The target is bis(5'-nucleosyl)-tetraphosphatase [asymmetrical].

Target sequence: MLRKKTIGLIIFKKQGPAIRYLLLHHGGDYWNFPKGRPEAGEAERETALRELREETGIGEVKVIDGFLDGYDYDFDTKIENGEKQQINKTAIFFLGEVGETAVEVSHEHLDFGWFDYETALKRLFYQNGRDLLKRVHKFIVAGQEIVL

Starting antibody Fv, numbered sequentially along each chain: VH: EVQLQESGPSLVKPSQTLSLTCSVTGDSFRFRNLSWIRKFPGNKLEYMGYIFSSGNTHYHPSLKSRISITRDTSKNQHYLQLSSVTTEDTATYYCANDDGDYWGEGTLVTVSA VL: DIVLTQSPATLSVTPGDSVSLSCRASQSVDNDLHWYQQKSHESPRLLIKYAKTLESGIPSRFSGSGSGTDFTLSINSVETEDFGMYFCQQVQYLPLTFGGGTKLEIK

This is the structural model for those sequences.
Amino acid sequence: MLRKKTIGLIIFKKQGPAIRYLLLHHGGDYWNFPKGRPEAGEAERETALRELREETGIGEVKVIDGFLDGYDYDFDTKIENGEKQQINKTAIFFLGEVGETAVEVSHEHLDFGWFDYETALKRLFYQNGRDLLKRVHKFIVAGQEIVL
Amino acid sequence: EVQLQESGPSLVKPSQTLSLTCSVTGDSFRFRNLSWIRKFPGNKLEYMGYIFSSGNTHYHPSLKSRISITRDTSKNQHYLQLSSVTTEDTATYYCANDDGDYWGEGTLVTVSA
Amino acid sequence: DIVLTQSPATLSVTPGDSVSLSCRASQSVDNDLHWYQQKSHESPRLLIKYAKTLESGIPSRFSGSGSGTDFTLSINSVETEDFGMYFCQQVQYLPLTFGGGTKLEIK
Repeated sequence: MLRKKTIGLIIFKKQGPAIRYLLLHHGGDYWNFPKGRPEAGEAERETALRELREETGIGEVKVIDGFLDGYDYDFDTKIENGEKQQINKTAIFFLGEVGETAVEVSHEHLDFGWFDYETALKRLFYQNGRDLLKRVHKFIVAGQEIVL
Repeated sequence: EVQLQESGPSLVKPSQTLSLTCSVTGDSFRFRNLSWIRKFPGNKLEYMGYIFSSGNTHYHPSLKSRISITRDTSKNQHYLQLSSVTTEDTATYYCANDDGDYWGEGTLVTVSA
Repeated sequence: DIVLTQSPATLSVTPGDSVSLSCRASQSVDNDLHWYQQKSHESPRLLIKYAKTLESGIPSRFSGSGSGTDFTLSINSVETEDFGMYFCQQVQYLPLTFGGGTKLEIK
């Protein structure tokens, strides 16, 4: 079974009491977080920051200590000789806070959006991404309670 | 600080089920993806399987009929069960995160009549 | 399963020597190879991720190189705390697999 790993950043910003999450539009109903594959010699954090910059133009982000989470799933594909290749895809994510920033989506994406928690849950195409956002939101809210 | 600690019996009789617990303290979000690894006498390491935050599992094919990896997220604990053990299952058992940067201290399990 | 063959099985050196440890994969794993150190009665310690990336807190005398099937862990000027076992691990294919290890010992 082949394992494919991608690394990304879940990006949020605070607008008063509201928390907004950045999602990228890939096509149709498919919205997801910025992520991509590691390049040779990159640490995972470097991959996440590079993919964010390439996909959104965001270069200034506060990576939040104490958060690294993700999901995986399996699927089958066919290889050139007609045999099945089972693939496990793993996606891991750092958490990043930004201030006011411009977003310039790469050619690979149709659009972007800043969504509140409930809207972001509805936009995320896969259940594993929605479950991840629930954990992220809980983490951010818990951090705010500690400060208070 | 993140810490992992294995616990369970140090001696198990052949044909019984080996049951171990991994307790995670510190940042529980980072350890929702957890692996079990064992080290045999002679320094051979074997990846046994993992459980992801999704609840998905993957097992080494040689263990698939005998292994179960489960968790209790409310207790921040993960569990390994290995059924029908033989003396060949004598090893030091570790839990580790999927990235391999945090490992438990390990627990020696001896399978002997 | 991907077989990782480490050589030599044992390497005897004097502190201050520079050494290279080999890991060969039975098929390409691209850059998806990690290196661990394990001393007696300790848990494995991650040294190198993705063939070349030095883990935080690991001394710069450690470095990794290679890709595909042939990988090398290098230690420039071995120190007394470096003696122990070294393992490679491939992470591209499930099941994940480890090499048989190289023992680095004092001459």

All structures and binding effects here are computed predictions, not experimental measurements.

## Round 1: Four loops

Q: Heavy-chain Phe29→Val, Phe52→Ile and Asp99→Val, with light-chain Leu96→Ile: good idea or bad idea for binding?

A: Bad idea; predicted binding drops sharply. In the starting design, our first reference, heavy-chain Phe29 rests on target Phe139, and Phe52 on target Asp72 and Thr90. The variant has no reliably modelled position on the target. Losing two aromatic rings may matter, but the four substitutions cannot be separated.

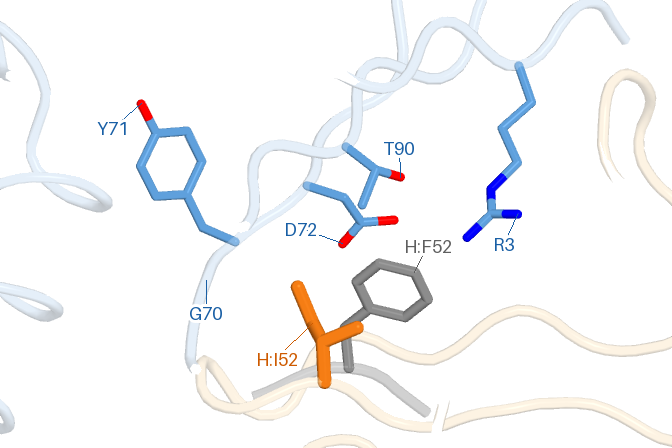
Heavy-chain Phe52→Ile near target Asp72 and Thr90, with the old side chain gray, the new one orange and target residues blue. Each close-up shows one of several predicted models, with close polar atoms joined by dashes; the text follows the consensus of the predictions, so the two can differ.

## Round 2: Heavy-chain 32

Q: Would you expect heavy-chain Arg32→Tyr to loosen the hold on the target?

A: No, the predicted hold is much tighter. The arginine, in CDR-H1, sits near target Arg135, another positive charge. Tyrosine lies against target Leu68, Asp69 and Ile92, while heavy-chain Phe29 gains a backbone hydrogen bond to target Leu68. The likely benefit is trading repulsion for a ring on a partly hydrophobic patch. This becomes the reference.

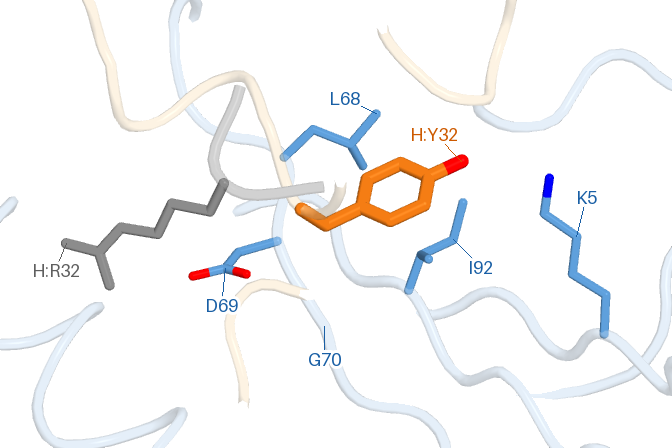
Heavy-chain Arg32→Tyr near target Leu68, Asp69 and Ile92, with the old binder overlaid on the new pose.

## Round 3: Light-chain 92

Q: Does the light-chain Gln92→Leu variant bind less or more avidly than the reference?

A: About equally, by prediction. Both side chains, in CDR-L3, touch target Leu2, and the backbone hydrogen bond to target Arg3 needs neither in particular. A new salt bridge between light-chain Asp32 and target Arg37 brings no clear advantage. The reference stays.

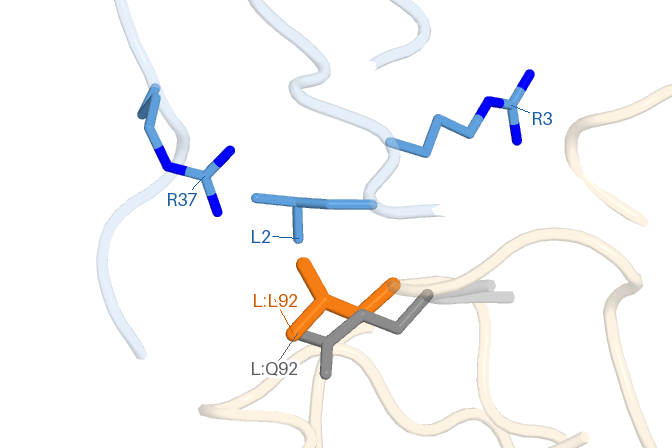
Light-chain Gln92→Leu with target Leu2, Arg3 and Arg37.

## Round 4: Charges on both chains

Q: How would you describe the impact of heavy-chain Arg30→Tyr, Ser53→Asp and Asp98→Gly, plus light-chain Tyr50→Glu?

A: Strongly negative, the prediction says, with no dependable pose. In the reference, heavy-chain Ser53 hydrogen-bonds to target Asp69 and light-chain Tyr50 to target Glu44, so acids here could repel their neighbors. Glycine also cannot form heavy-chain Asp98's salt bridge to target Arg3. Any of these might contribute, and the set is dropped.

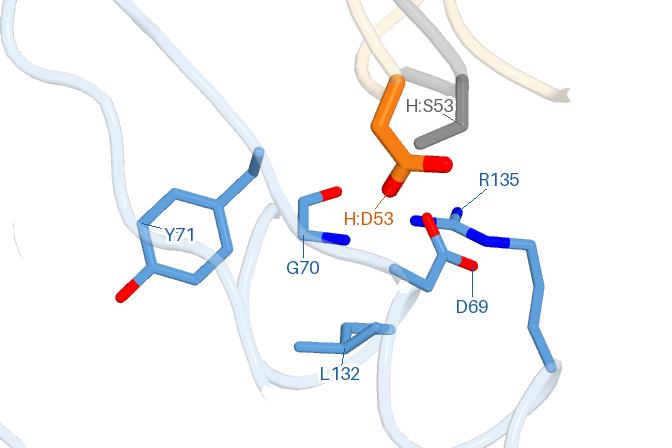
Heavy-chain Ser53→Asp near target Asp69, Gly70 and Arg135, overlaid on the earlier pose.

## Round 5: Light-chain 53

Q: Does the light-chain Thr53→Leu variant lose affinity?

A: No, it gains predicted affinity. Threonine, in CDR-L2, hydrogen-bonds to the backbone of target Gly41. Leucine instead lies along the target's Gly41, Glu42 and Ala43 loop. That broader contact seems to outweigh losing both this bond and one between heavy-chain Tyr50 and target Asn88. Leucine joins the reference.

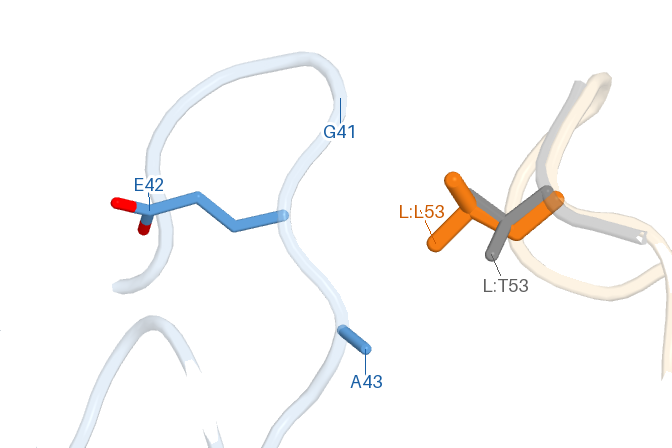
Light-chain Thr53→Leu beside target Gly41, Glu42 and Ala43.

## Round 6: Heavy-chain 32 again

Q: Is heavy-chain Tyr32→Arg a good or bad idea?

A: Bad; modelled binding falls steeply. Arginine keeps contact with target Leu68 but loses Asp69 and Ile92, and heavy-chain Phe29 and Arg30 lose contacts along target residues 66 to 68. The ring appears to help seat the whole loop, and it stays.

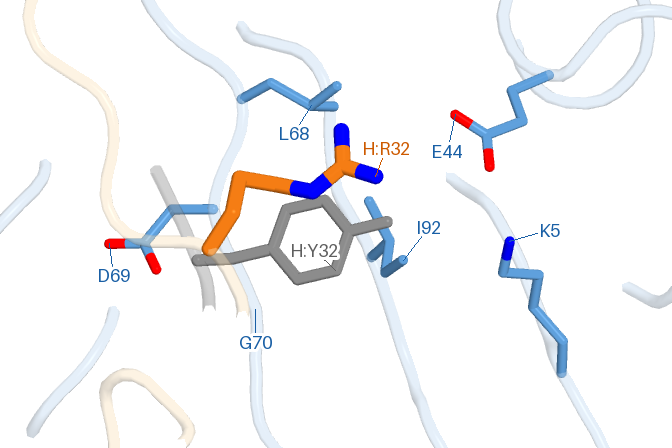
Heavy-chain Tyr32→Arg near target Leu68, Asp69 and Ile92.

## Round 7: Exchanging rings

Q: Would you expect heavy-chain Arg30→Tyr and Phe52→Leu, with light-chain Lys52→Arg and Leu94→Phe, to loosen the hold?

A: Yes, considerably, in the model. Heavy-chain Phe52 spans target Gly70, Tyr71, Asp72 and Thr90, whereas leucine reaches only Asp72. Heavy-chain Phe29 also loses its contacts. Light-chain Phe94 keeps leucine's partners, and light-chain 52 makes no lasting contact either way. The heavy-chain changes are the likelier cause, though none is isolated. Nothing is kept.

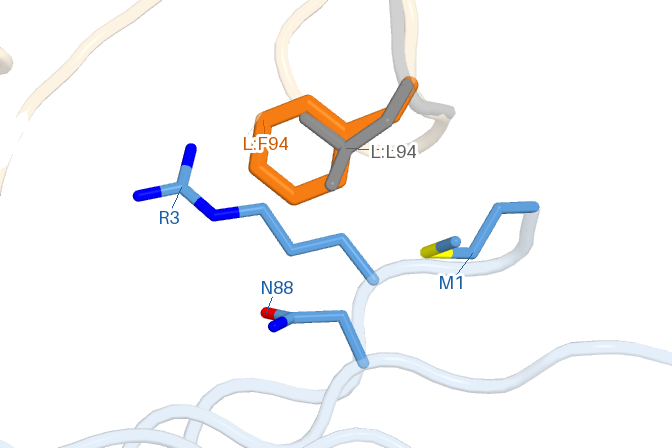
Light-chain Leu94→Phe with target Met1, Arg3 and Asn88.

## Round 8: Light-chain 53 again

Q: Does light-chain Leu53→Tyr bind less or more avidly?

A: Less avidly, as computed. Tyrosine touches only target Gly41, giving up Glu42 and Ala43, and light-chain Tyr50 no longer rests on target Glu44. Fit to this loop seems to matter more than size. Leucine remains.

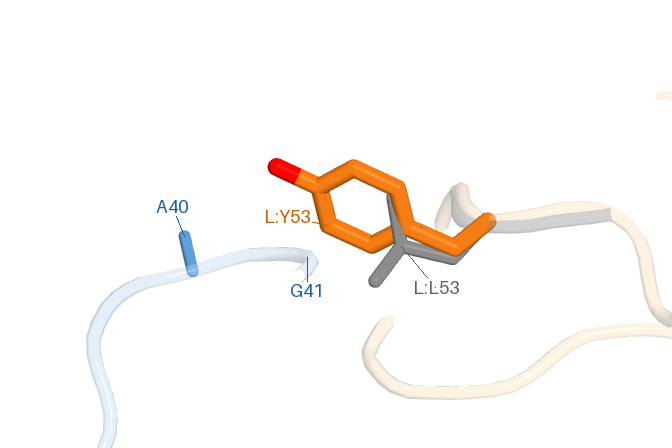
Light-chain Leu53→Tyr near target Ala40 and Gly41, with the old binder overlaid on the new pose.

## Round 9: Light-chain 50

Q: What is the impact of light-chain Tyr50→Phe?

A: Negative, the model suggests. This CDR-L2 tyrosine hydrogen-bonds to target Lys5 and Glu44. Phenylalanine lacks the hydroxyl and only grazes target Glu42, and the salt bridge from light-chain Lys49 to target Glu44 also disappears. These charged neighbors apparently prefer a polar tip, so tyrosine stays.

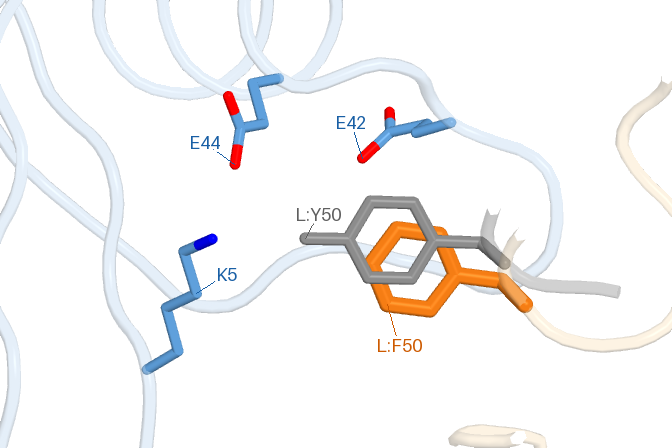
Light-chain Tyr50→Phe with target Lys5, Glu42 and Glu44.

## Round 10: Three loops

Q: Does combining heavy-chain Phe29→Tyr, Asn33→Lys and Ser54→Thr with light-chain Gln92→Leu cost affinity?

A: No, predicted affinity rises. Heavy-chain Thr54 settles against target Tyr71, which serine only brushes, and light-chain Val91 gains a backbone hydrogen bond to target Arg3. Light-chain Leu92 keeps glutamine's contacts. Yet heavy-chain Tyr29 loses phenylalanine's contacts with target Phe67, Leu68 and Phe139, and heavy-chain Lys33 brings a positive charge near target Arg3. The contacts do not readily explain the gain. All four enter the reference, with none individually credited.

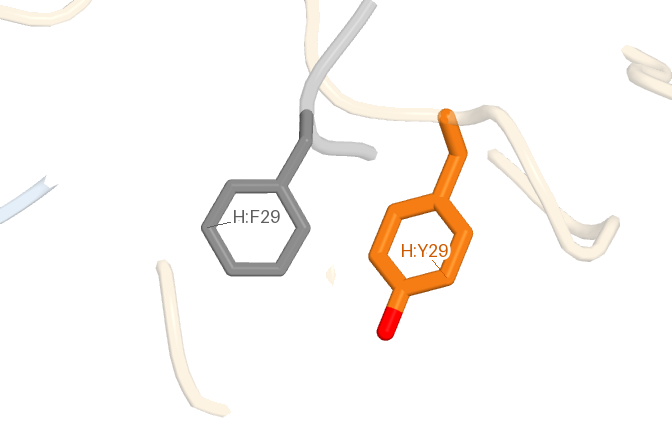
Heavy-chain Phe29→Tyr, with the old binder overlaid on the new pose and no target residue close enough to draw.

## Round 11: Two on each chain

Q: Heavy-chain Lys33→Leu and Asp98→Thr, with light-chain Leu53→Thr and Leu94→Tyr: good idea or bad?

A: Bad, since expected binding drops. Light-chain Tyr94 adds a hydrogen bond to target Arg3, but heavy-chain Leu33 has no stable contact and light-chain Thr53 only skims target Gly41. Undoing round 5 plausibly contributes. The reference stands.

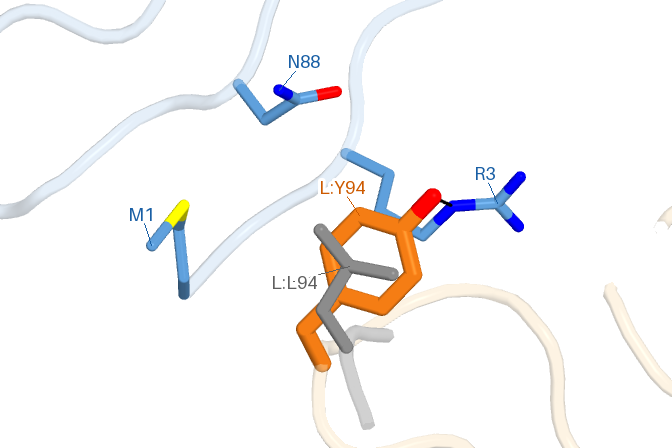
Light-chain Leu94→Tyr with target Met1, Arg3 and Asn88.

## Round 12: Heavy-chain 52

Q: Would heavy-chain Phe52→Arg loosen the hold?

A: Yes, the computed hold is far weaker. Arginine, in CDR-H2, forms a salt bridge with target Asp72 but abandons Gly70, Tyr71 and Thr90. Heavy-chain Asn56 also loses a hydrogen bond to target Asp72. One charge pair seems a poor substitute for a flat ring across these strands. Phenylalanine stays.

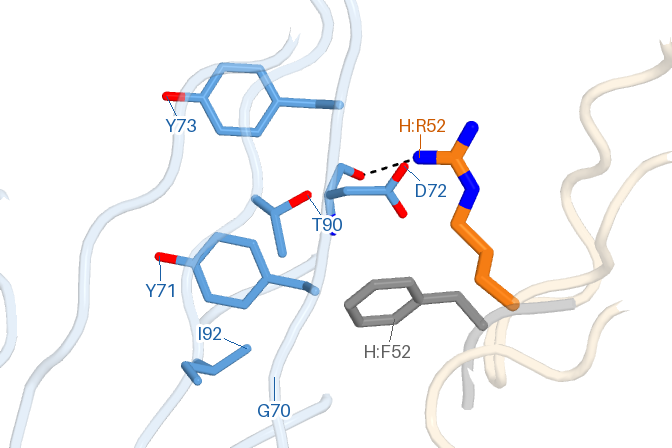
Heavy-chain Phe52→Arg near target Gly70, Tyr71, Asp72 and Thr90.

## Round 13: Heavy-chain 33

Q: Is heavy-chain Lys33→Gly a less or more avid binder?

A: Less avid, by prediction. Glycine removes the like charge near target Arg3 but makes no persistent contact, and light-chain Val91 loses its bond to that arginine. Lysine may support the local geometry, though the contacts leave this uncertain. It is retained.

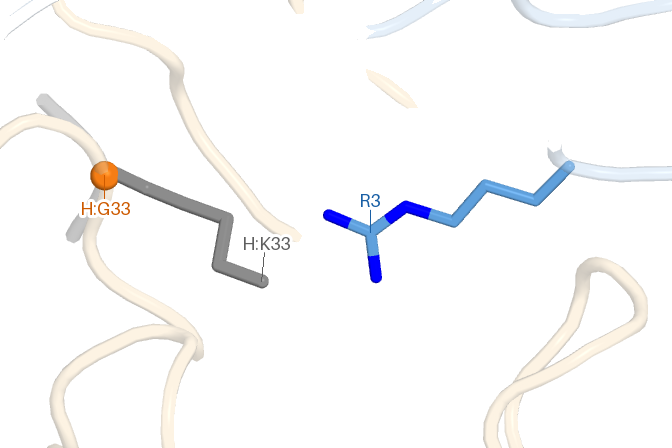
Heavy-chain Lys33→Gly beside target Arg3.

## Round 14: First and third loops

Q: How do heavy-chain Tyr32→Arg and Asp98→Thr, with light-chain Asn31→Val and Leu92→Met, affect binding?

A: Very negatively, in the model. Heavy-chain Arg32 again misses target Asp69 and Ile92, and heavy-chain Ser53 loses its bond to target Asp69. The other substitutions change few contacts. Round 6 makes the arginine the main suspect. The reference is unchanged.

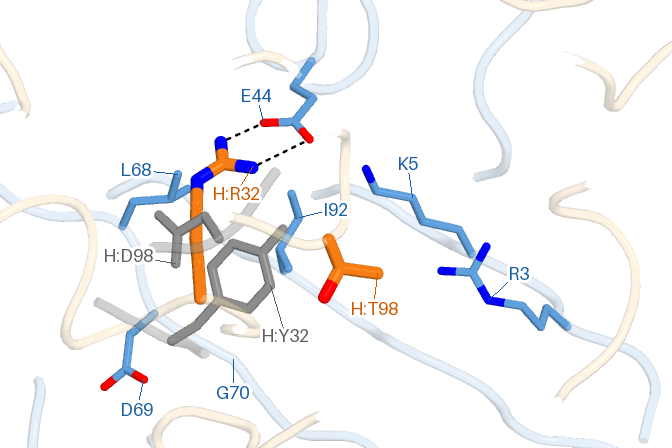
Heavy-chain Tyr32→Arg and Asp98→Thr with target Arg3, Leu68, Asp69 and Ile92.

## Round 15: Around CDR-H2

Q: Do heavy-chain Ser28→Asp, Tyr50→Arg and Phe52→Leu, with light-chain Leu96→Ile, sacrifice affinity?

A: Yes, the predicted loss is large, and no convincing pose emerges. In the reference, heavy-chain Tyr50 hydrogen-bonds to target Asp72, heavy-chain Phe52 covers the surrounding surface, and light-chain Leu96 touches target Arg3. Replacing Phe52 fits the earlier losses, but the cause is not isolated. The set is dropped.

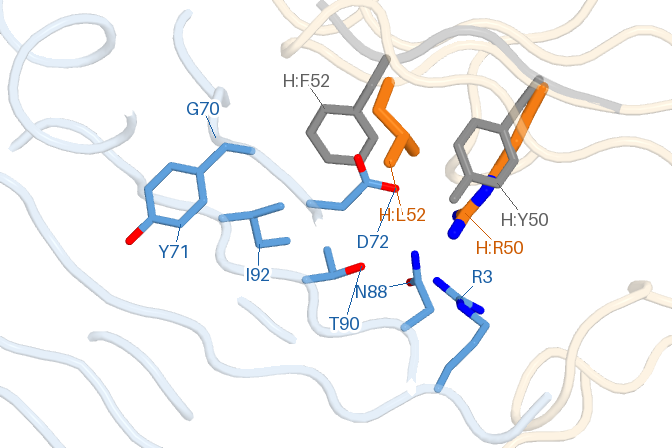
Heavy-chain Phe52→Leu and Tyr50→Arg near target Asp72, Asn88 and Thr90, overlaid on the earlier pose.

## What the predictions favor

The best design comes from round 10 and is predicted to bind far better than the start. It carries heavy-chain Phe29→Tyr, Arg32→Tyr, Asn33→Lys and Ser54→Thr, plus light-chain Thr53→Leu and Gln92→Leu.

Final sequence: VH: EVQLQESGPSLVKPSQTLSLTCSVTGDSYRFYKLSWIRKFPGNKLEYMGYIFSTGNTHYHPSLKSRISITRDTSKNQHYLQLSSVTTEDTATYYCANDDGDYWGEGTLVTVSA VL: DIVLTQSPATLSVTPGDSVSLSCRASQSVDNDLHWYQQKSHESPRLLIKYAKLLESGIPSRFSGSGSGTDFTLSINSVETEDFGMYFCQQVLYLPLTFGGGTKLEIK

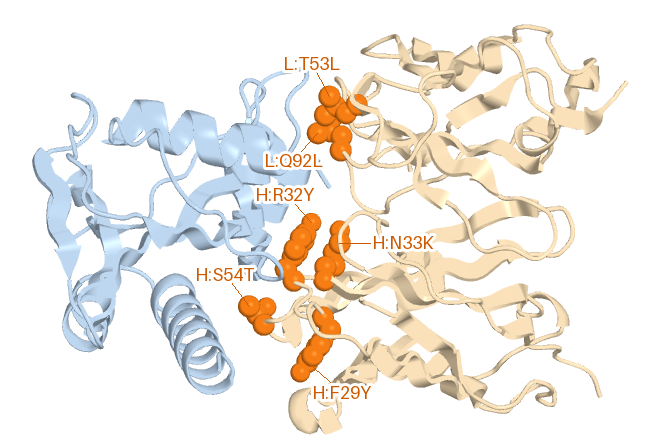
The final complex, with the target pale blue, the binder pale orange and substituted side chains as orange spheres.

The predictions favor two heavy-chain aromatic anchors: Tyr32 on target Leu68, Asp69 and Ile92, and Phe52 across target Gly70 to Asp72 and Thr90. Around them, polar heavy-chain residues supply hydrogen bonds, with Ser53 reaching target Asp69, Tyr50 and Asn56 reaching Asp72, and His58 reaching Asp74 and Asn88.

On the light chain, leucine at 53 suits the target's Gly41 to Ala43 loop better than threonine or tyrosine. CDR-L3 holds target Met1 to Arg3 through packing and backbone bonds, accepting glutamine or leucine at 92. Tyrosine is preferred to phenylalanine at light-chain 50, although it is not among the final design's main contacts.

The models argue against arginine at either anchor, glycine at heavy-chain 33, and giving up broad packing for a single salt bridge.